# Swapping residues in a nanobody aimed at Fic

The target is the bacterial cell filamentation protein Fic.

Target sequence: MNNSEILIYLAADGKIKIDVRLEDETVWLTQDHMAGLFGKSKKTISEHIRNIFSEREQDEQVVVRNFRTTTRHGAMPDKTQSREVQFYNLDMIISVGYRVKSHQGTQFRIWATQRLKEYIALTRTK

Starting nanobody, numbered sequentially along the chain: QVQLVESGGGSAQPGGSLRLSCAVSGSGFEILAMGWFRQAPGKQRELVARIYSASGTTNYADSVKGRFTISRDNGWNTVYLQSNSLKPEDSAVYYCNVFAFDTTGYDPYTYWGQGTQVTVSS

Backbone model:
């Protein structure tokens, strides 16, 4: 189960599907994934991440991992390159989600609230 | 590209002192935190001390509080670890560590020094 991928749906008019890495009982997303998730540029996501670290809201030793990915070599057909790409866990994703000002950010916060309500209901009906 | 130059390691007697230094050079990065980690044989690398660039706030491992002091030079990107009242259990390889934000690619990066040995006789 450590490398399972799940899709996260954010619906203003439907769903945004994002392939995620599931590892160490959390989800892992890149900055580009979060940009898509929250409807913001990578630069905006990066600025939120920088501020989160500067404010010590999150510990980079816990919330950042590098995973090796394969990308296509732009100049050579059928050639790929492998490189380290930085991924951020659920704690960072939530921190970013509560800072973004977008419709997708609002839908994320509504979604997160519903998940907490479901957890509370589940623990009360054991 | 960021470069780290460590110095100041070596041997000490129990109760002695060493001052570790790490000079950080390069461009296109904003340093968010600097510090020191250590690793003894057969053990995981652990945080010793860290200083945050914006606030100047420090963080220490419980095992070194009151004995070690982290500081930095104003404007030179050099971090120091003044290690007093050394104990045999402080023996380890000490690694300079820099957490920086790449201003051109908008990514955070962690940089490590090559390590310097600190040996406290038992």
């Amino acid at each position: 189960m450590n490398n399972s991928e799940i899709l996260i749906y954010l619906a203003a008019d439907g769903k945004i599907k994002i392939d995620v890495r599931l590892e160490d009982e959390t989800v892992w997303l890149t900055q580009d994934h979060m940009a898509g998730l929250f409807g913001k540029s990578k630069k905006t996501i990066s600025e939120h991440i920088r501020n989160i670290f500067s404010e010590r809201e999150q510990d980079e030793q816990v919330v950042v991992r590098n995973f090796r990915t394969t990308t296509r070599h732009g100049a050579m057909p059928d050639k790929t390159q492998s490189r380290e790409v930085q991924f951020y866990n659920l704690d960072m994703i939530i921190s970013v989600g509560y800072r973004v000002k977008s419709h997708q950010g609002t839908q994320f916060r509504i979604w997160a609230t519903q998940r907490l309500k479901e957890y509370i209901a589940l623990t009360r009906t054991k | 590209q960021v470069q780290l130059v460590e110095s100041g390691g070596g041997s000490a007697q129990p109760g002695g002192s060493l001052r570790l230094s790490c000079a950080v050079s390069g461009s296109g990065f904003e340093i968010l935190a600097m510090g020191w980690f250590r690793q003894a044989p057969g053990k995981q690398r652990e945080l010793v001390a860290r200083i945050y660039s914006a606030s100047g706030t420090t963080n220490y491992a419980d095992s070194v509080k009151g004995r070690f002091t982290i500081s930095r030079d104003n404007g030179w990107n050099t971090v120091y670890l003044q290690s007093n009242s050394l104990k045999p259990e402080d023996s380890a390889v000490y690694y300079c560590n820099v957490f920086a934000f790449d201003t051109t690619g908008y990514d955070p990066y962690t940089y490590w020094g090559q390590g310097t040995q600190v040996t406290v006789s038992s």

All structures here are predictions, and every binding verdict is computed from them rather than measured.

## Round 1: A33S + G105V + P108F

Q: What do these swaps in CDR1 and CDR3 do?

A: The design is predicted to bind better and becomes the current lead. P108 sat against Fic's F53 and Y88. The larger F108 spreads across Fic's S46, I49, R50 and F53, keeping its backbone hydrogen bond to Q86. V105 retains a backbone bond to Fic's K42, and S33 now grazes Fic's E60. Covering that partly greasy helix face plausibly helps, but no swap can claim the gain alone.

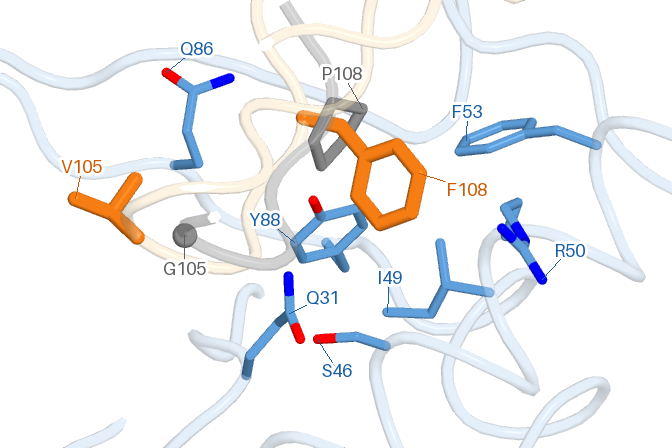
P108F and G105V near Fic's I49, F53 and Y88, with old side chains gray, new ones orange and target residues blue. Throughout, dashed lines are the polar contacts of just the one model drawn; the discussion ignores those that don't recur across predictions.

## Round 2: L32I + Y106K

Q: How does isoleucine in CDR1 fare alongside lysine in CDR3?

A: The pair comes out far behind in the prediction, with no reliable binding mode. L32 rested on Fic's F53, while Y106 lay against Fic's K43 and S46. Lysine may be repelled by the target's K42 and K43, though either swap could be responsible.

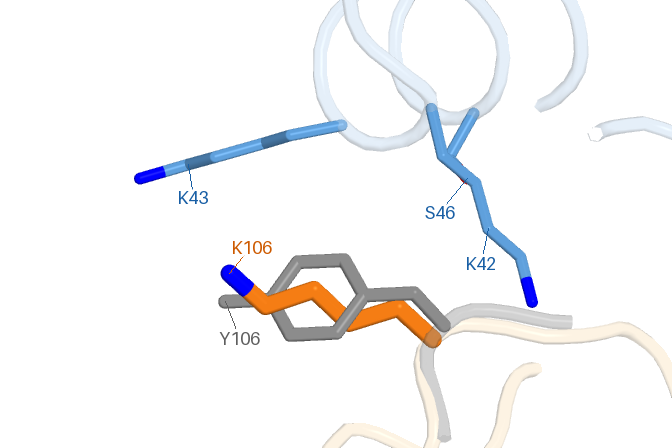
Y106K laid onto the earlier pose, beside Fic's K42, K43 and S46.

## Round 3: S33Y

Q: What about tyrosine at this CDR1 position?

A: It is a far poorer predicted binder, and its placement is uncertain. The small serine only brushed Fic's E60, so a bulky ring may lack room.

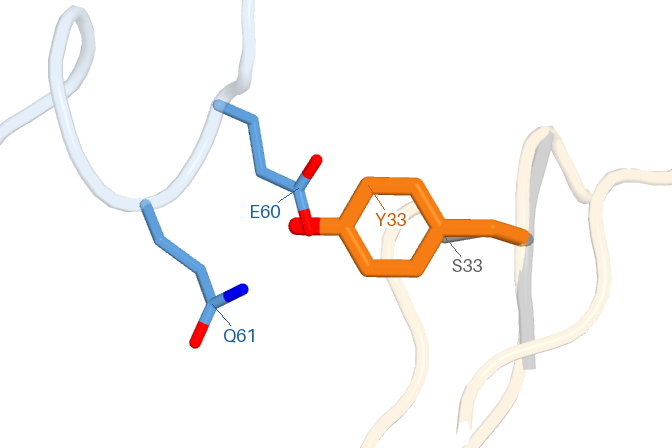
S33Y laid onto the earlier pose, near Fic's E60 and Q61.

## Round 4: L32I

Q: What does this CDR1 swap do alone?

A: The variant is predicted to bind worse. Leucine nestles against Fic's F53, whereas isoleucine only skims F53 and R50, perhaps because it branches closer to the backbone. The drop is milder than in round 2, suggesting that Y106K added to that loss.

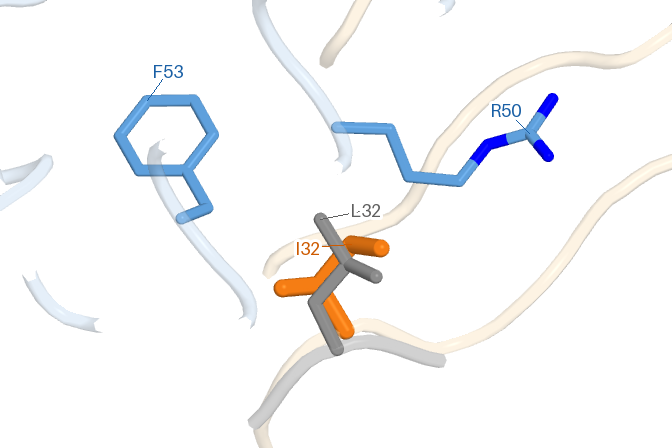
L32I beside Fic's R50 and F53.

## Round 5: F108N

Q: How does a polar amide compare with this CDR3 ring?

A: Asparagine falls far behind in the prediction, which finds no convincing fit. The phenylalanine covered Fic's I49 and F53, nonpolar surfaces that a short amide probably serves poorly.

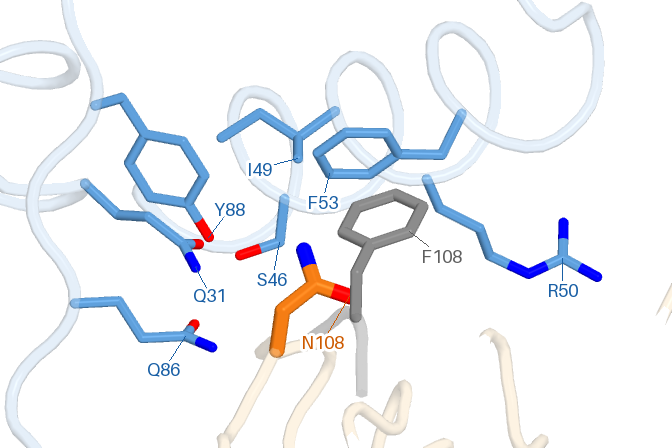
F108N with Fic's S46, I49, R50 and F53.

## Round 6: F101R

Q: What does arginine do here in CDR3?

A: It makes a much poorer predicted binder, without a trustworthy docking position. F101 leaned on Fic's S46. Arginine gives up the ring and may bring positive charge too near Fic's R50.

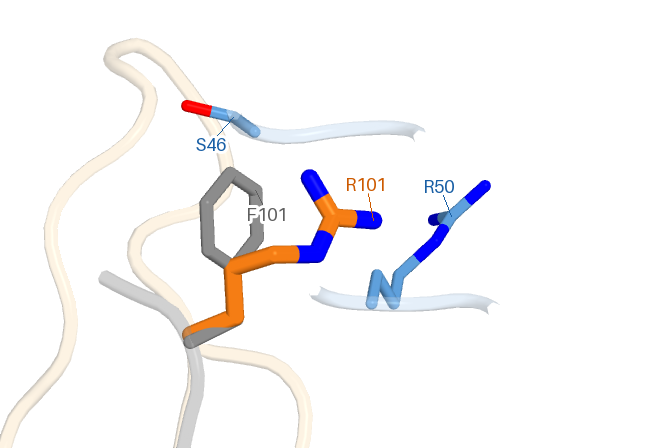
F101R laid onto the earlier pose, near Fic's S46 and R50.

## Round 7: E30W + F108V + Y109L

Q: What follows from these swaps in CDR1 and CDR3?

A: The design is predicted to bind far worse, and no dependable complex emerges. Tryptophan cannot form E30's salt bridge with Fic's R50, valine offers less surface than F108, and leucine replaces the ring touching Fic's Q86. Any of these could matter.

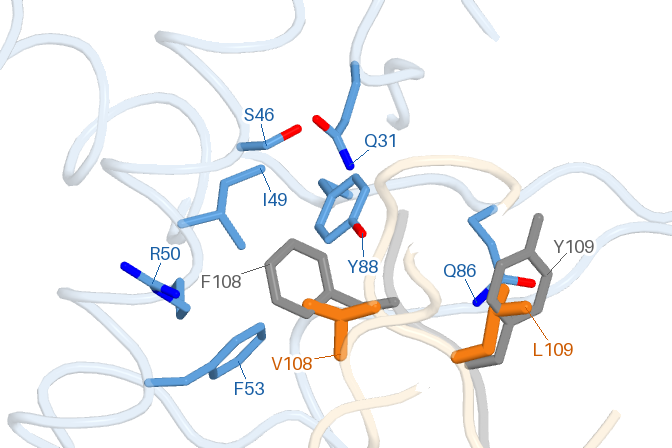
F108V and Y109L laid onto the earlier pose, near Fic's I49, F53 and Q86.

## Round 8: Y52L + F101E + D107G

Q: How does this mix of CDR2 and CDR3 swaps fare?

A: It lands far behind in the prediction, with its position on Fic unresolved. Y52 lay against Fic's R56, F101 touched S46, and D107 hydrogen-bonded to Q31 and Y88. Glycine has no side chain for such bonds and may loosen the loop, but the effects cannot be separated.

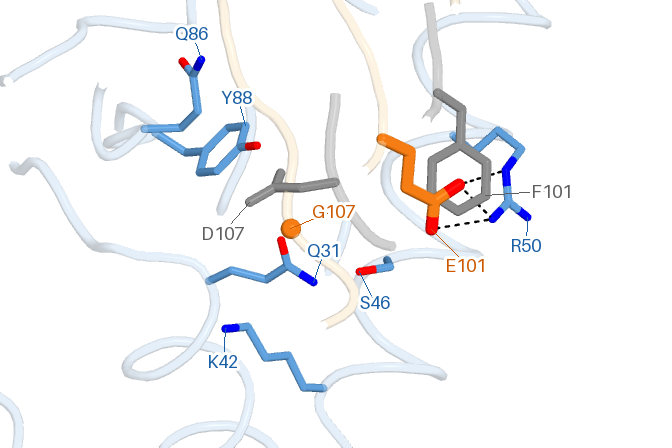
D107G and F101E among Fic's Q31, S46, R50 and Y88.

## Round 9: Y109F

Q: Does this CDR3 tyrosine's hydroxyl matter?

A: Predicted binding is about the same, so the current lead keeps Y109. Both rings rest on Fic's Q86, suggesting that the hydroxyl adds little.

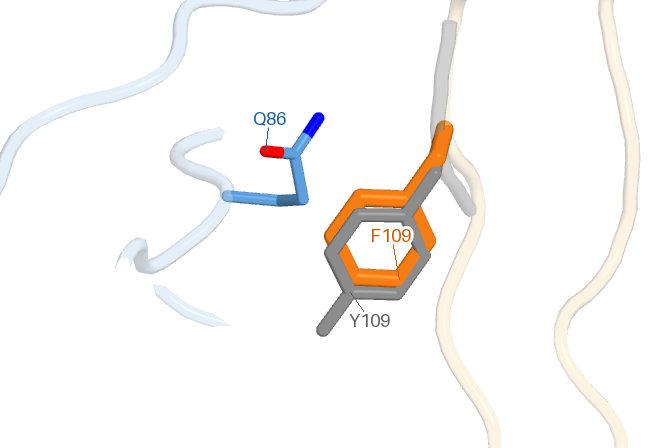
Y109F beside Fic's Q86.

## Round 10: Y106W + Y109N

Q: What happens with one larger and one smaller CDR3 side chain?

A: The result is a far poorer predicted binder. W106 lies against Fic's K42 and K43 and hydrogen-bonds to S46, while N109 trades ring contact with Fic's Q86 for a hydrogen bond. However, the backbone bonds from the nanobody's V105 to K42 and F108 to Q86 disappear. Together, the swaps may unseat the loop.

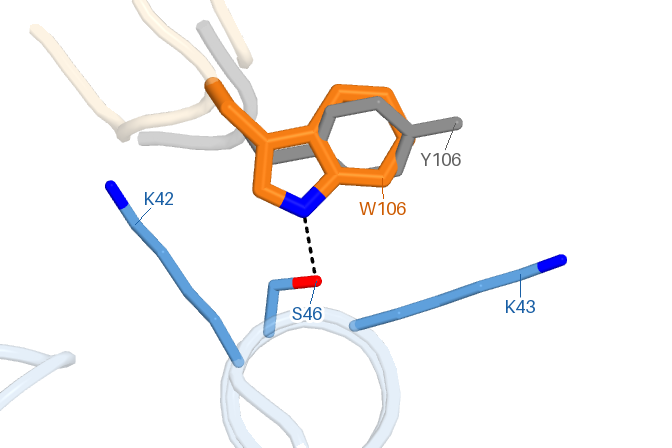
Y106W with Fic's K42, K43 and S46.

## Round 11: F101Y

Q: What does adding a hydroxyl to this CDR3 ring do?

A: The variant comes out ahead in the prediction and becomes the current lead. F101 simply touched Fic's S46, while Y101 also hydrogen-bonds to it and rests on Fic's R50. Nearby, the nanobody's D107 forms a salt bridge with Fic's K42, although Y106 loses a backbone bond to S46. Tyrosine seems suited to this polar spot because it combines a flat surface with hydrogen bonding.

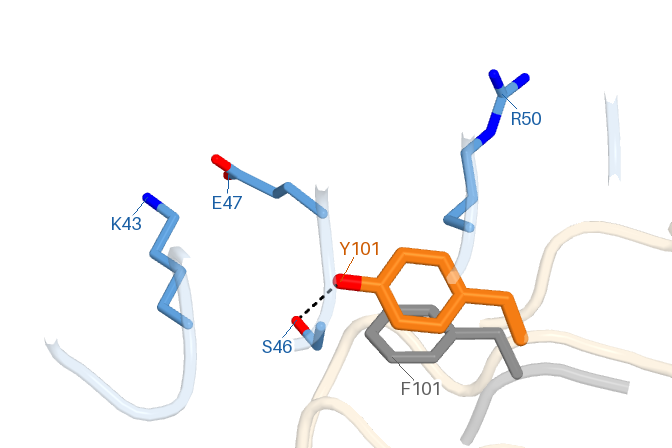
F101Y among Fic's K43, S46, E47 and R50.

## Round 12: R50P + T110S

Q: How do proline in CDR2 and serine in CDR3 fare?

A: The pair is predicted to bind better, and both swaps join the current lead. The nanobody's R50 formed a salt bridge with Fic's E60 and a hydrogen bond with Q61. Proline makes no lasting contact with Fic, nor does either residue at 110. Instead, the nanobody's S33 now hydrogen-bonds to E60, A54 meets Fic's S54, and D107 bonds to Y88 while losing its K42 bridge. The nanobody may settle differently, but these contacts don't fully explain the gain or tie it to either swap.

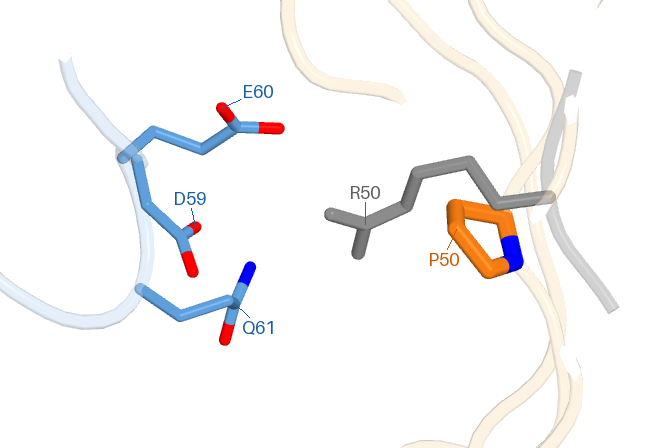
The nanobody's R50P near Fic's D59, E60 and Q61.

## Round 13: F99D + Y101K + F108S

Q: What if these CDR3 rings become polar or charged residues?

A: The design is predicted to bind much worse and has no credible placement. F99 and F108 both touched Fic's F53, and Y101 engaged S46 and R50. Lost nonpolar coverage is a likely cause, and D99 may also be repelled by Fic's E60.

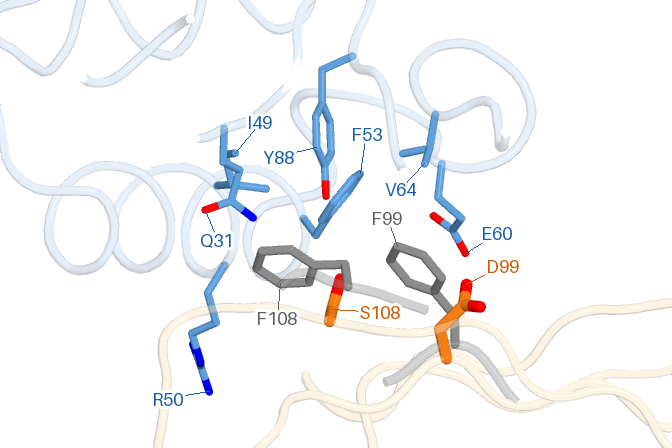
F108S and F99D laid onto the earlier pose, near Fic's I49, F53 and E60.

## Round 14: F99I + Y101L + Y109L

Q: How do aliphatic side chains compare with aromatics in CDR3?

A: They finish far behind in the prediction, with no well-defined complex. The replaced rings lay against Fic's F53, S46 and Q86, respectively, and leucine cannot supply Y101's hydrogen bond. Greasiness alone appears insufficient for this set of positions.

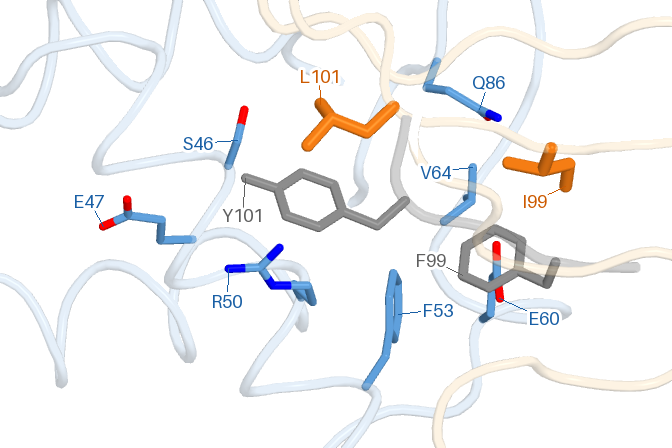
Y101L and F99I near Fic's S46, R50, F53 and E60.

## Round 15: F99L

Q: What does leucine alone do at this CDR3 position?

A: It gives a far poorer predicted binder. L99 still touches Fic's F53 and E60, and the nanobody's D107 regains its bridge to K42. However, D107 loses Fic's Y88, A54 loses S54, and Y109 loses Q86. The phenylalanine ring may help position the wider interface.

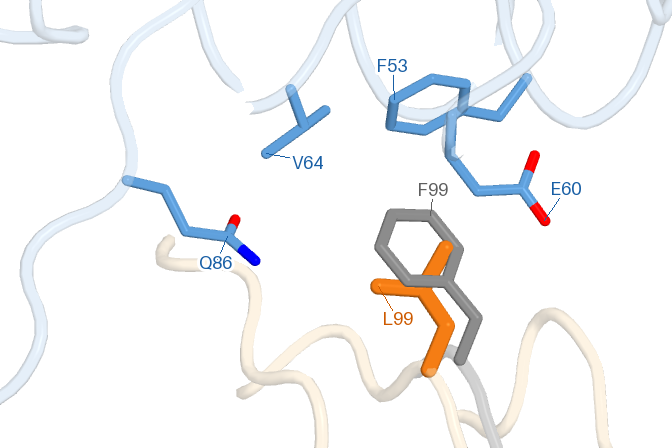
F99L with Fic's F53, E60, V64 and Q86.

## Round 16: Y52R + V105P + F108I

Q: Where does this combination across CDR2 and CDR3 land?

A: It is predicted to bind far worse, with no clear orientation on the target. Arginine puts a like charge where Y52 met Fic's R56. Proline may distort the backbone where V105 bonded to Fic's K42, and isoleucine lacks F108's broad face. The individual effects are unknown.

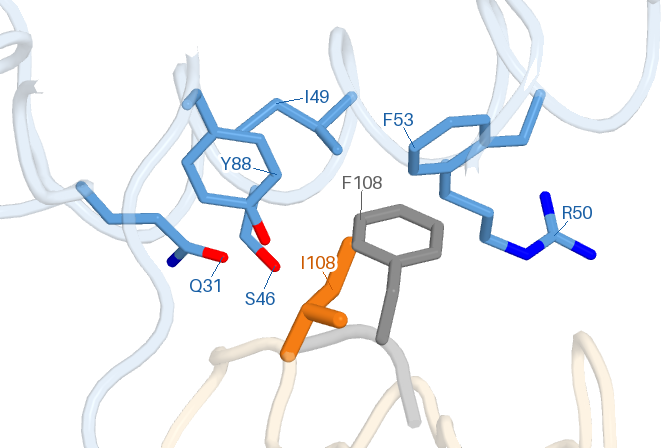
F108I near Fic's S46, I49, R50 and F53.

## Round 17: E30R

Q: What does reversing this CDR1 charge do?

A: The variant comes out far behind in the prediction, without a reliable fit. E30 formed a salt bridge with Fic's R50, so arginine probably turns attraction into repulsion.

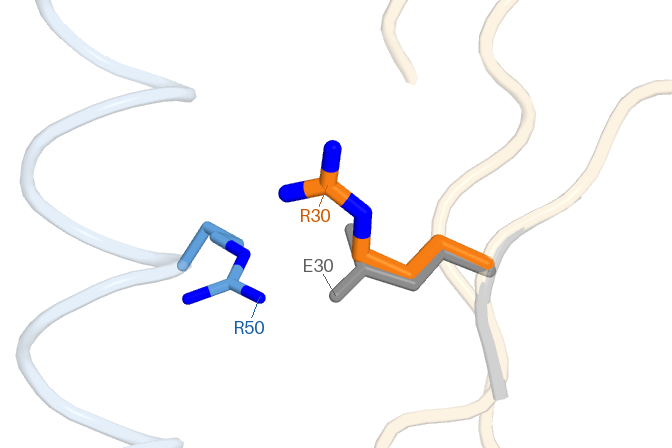
E30R laid onto the earlier pose, beside Fic's R50.

## The final design

The best design comes from round 12 and carries A33S + R50P + F101Y + G105V + P108F + T110S. It is predicted to bind far better than the starting nanobody, with moderate confidence in the modelled interface.

Final sequence: QVQLVESGGGSAQPGGSLRLSCAVSGSGFEILSMGWFRQAPGKQRELVAPIYSASGTTNYADSVKGRFTISRDNGWNTVYLQSNSLKPEDSAVYYCNVFAYDTTVYDFYSYWGQGTQVTVSS

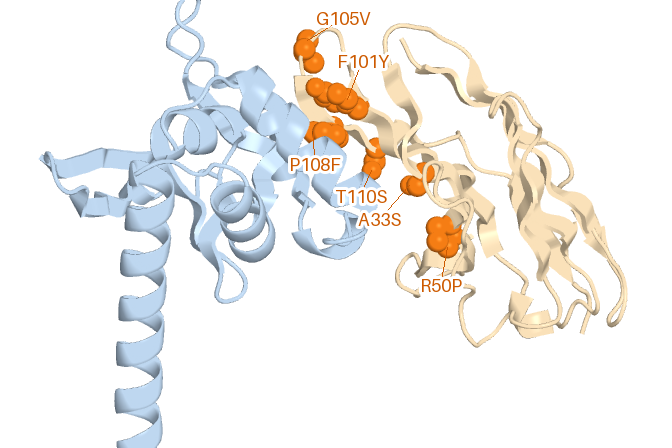
The final complex, with Fic pale blue, the nanobody pale orange and side chains that differ from the start as orange spheres.

## What Fic wants from a binder

The predictions favor aromatic coverage of the Fic helix running through S46, I49, R50 and F53. The nanobody provides this with F99, F108 and Y101, which adds a hydrogen bond to S46, and with leucine in preference to isoleucine at 32.

Around that patch, they favor an acidic residue at nanobody position 30 facing Fic's R50, and a small polar one at 33 facing E60. The stronger predicted binders also keep Y52 against Fic's R56, D107 bonded to Q31, and the backbone bonds from 105, 106 and 108 to Fic's K42, Q31 and Q86. Either tyrosine or phenylalanine serves at 109, and the salt bridge from nanobody position 50 appears dispensable.

The predictions disfavor positive charge at nanobody positions 30 and 101, bulk at 33, leucine at 99, a small polar residue at 108, and swaps that gain side-chain contacts at the cost of CDR3's backbone bonds.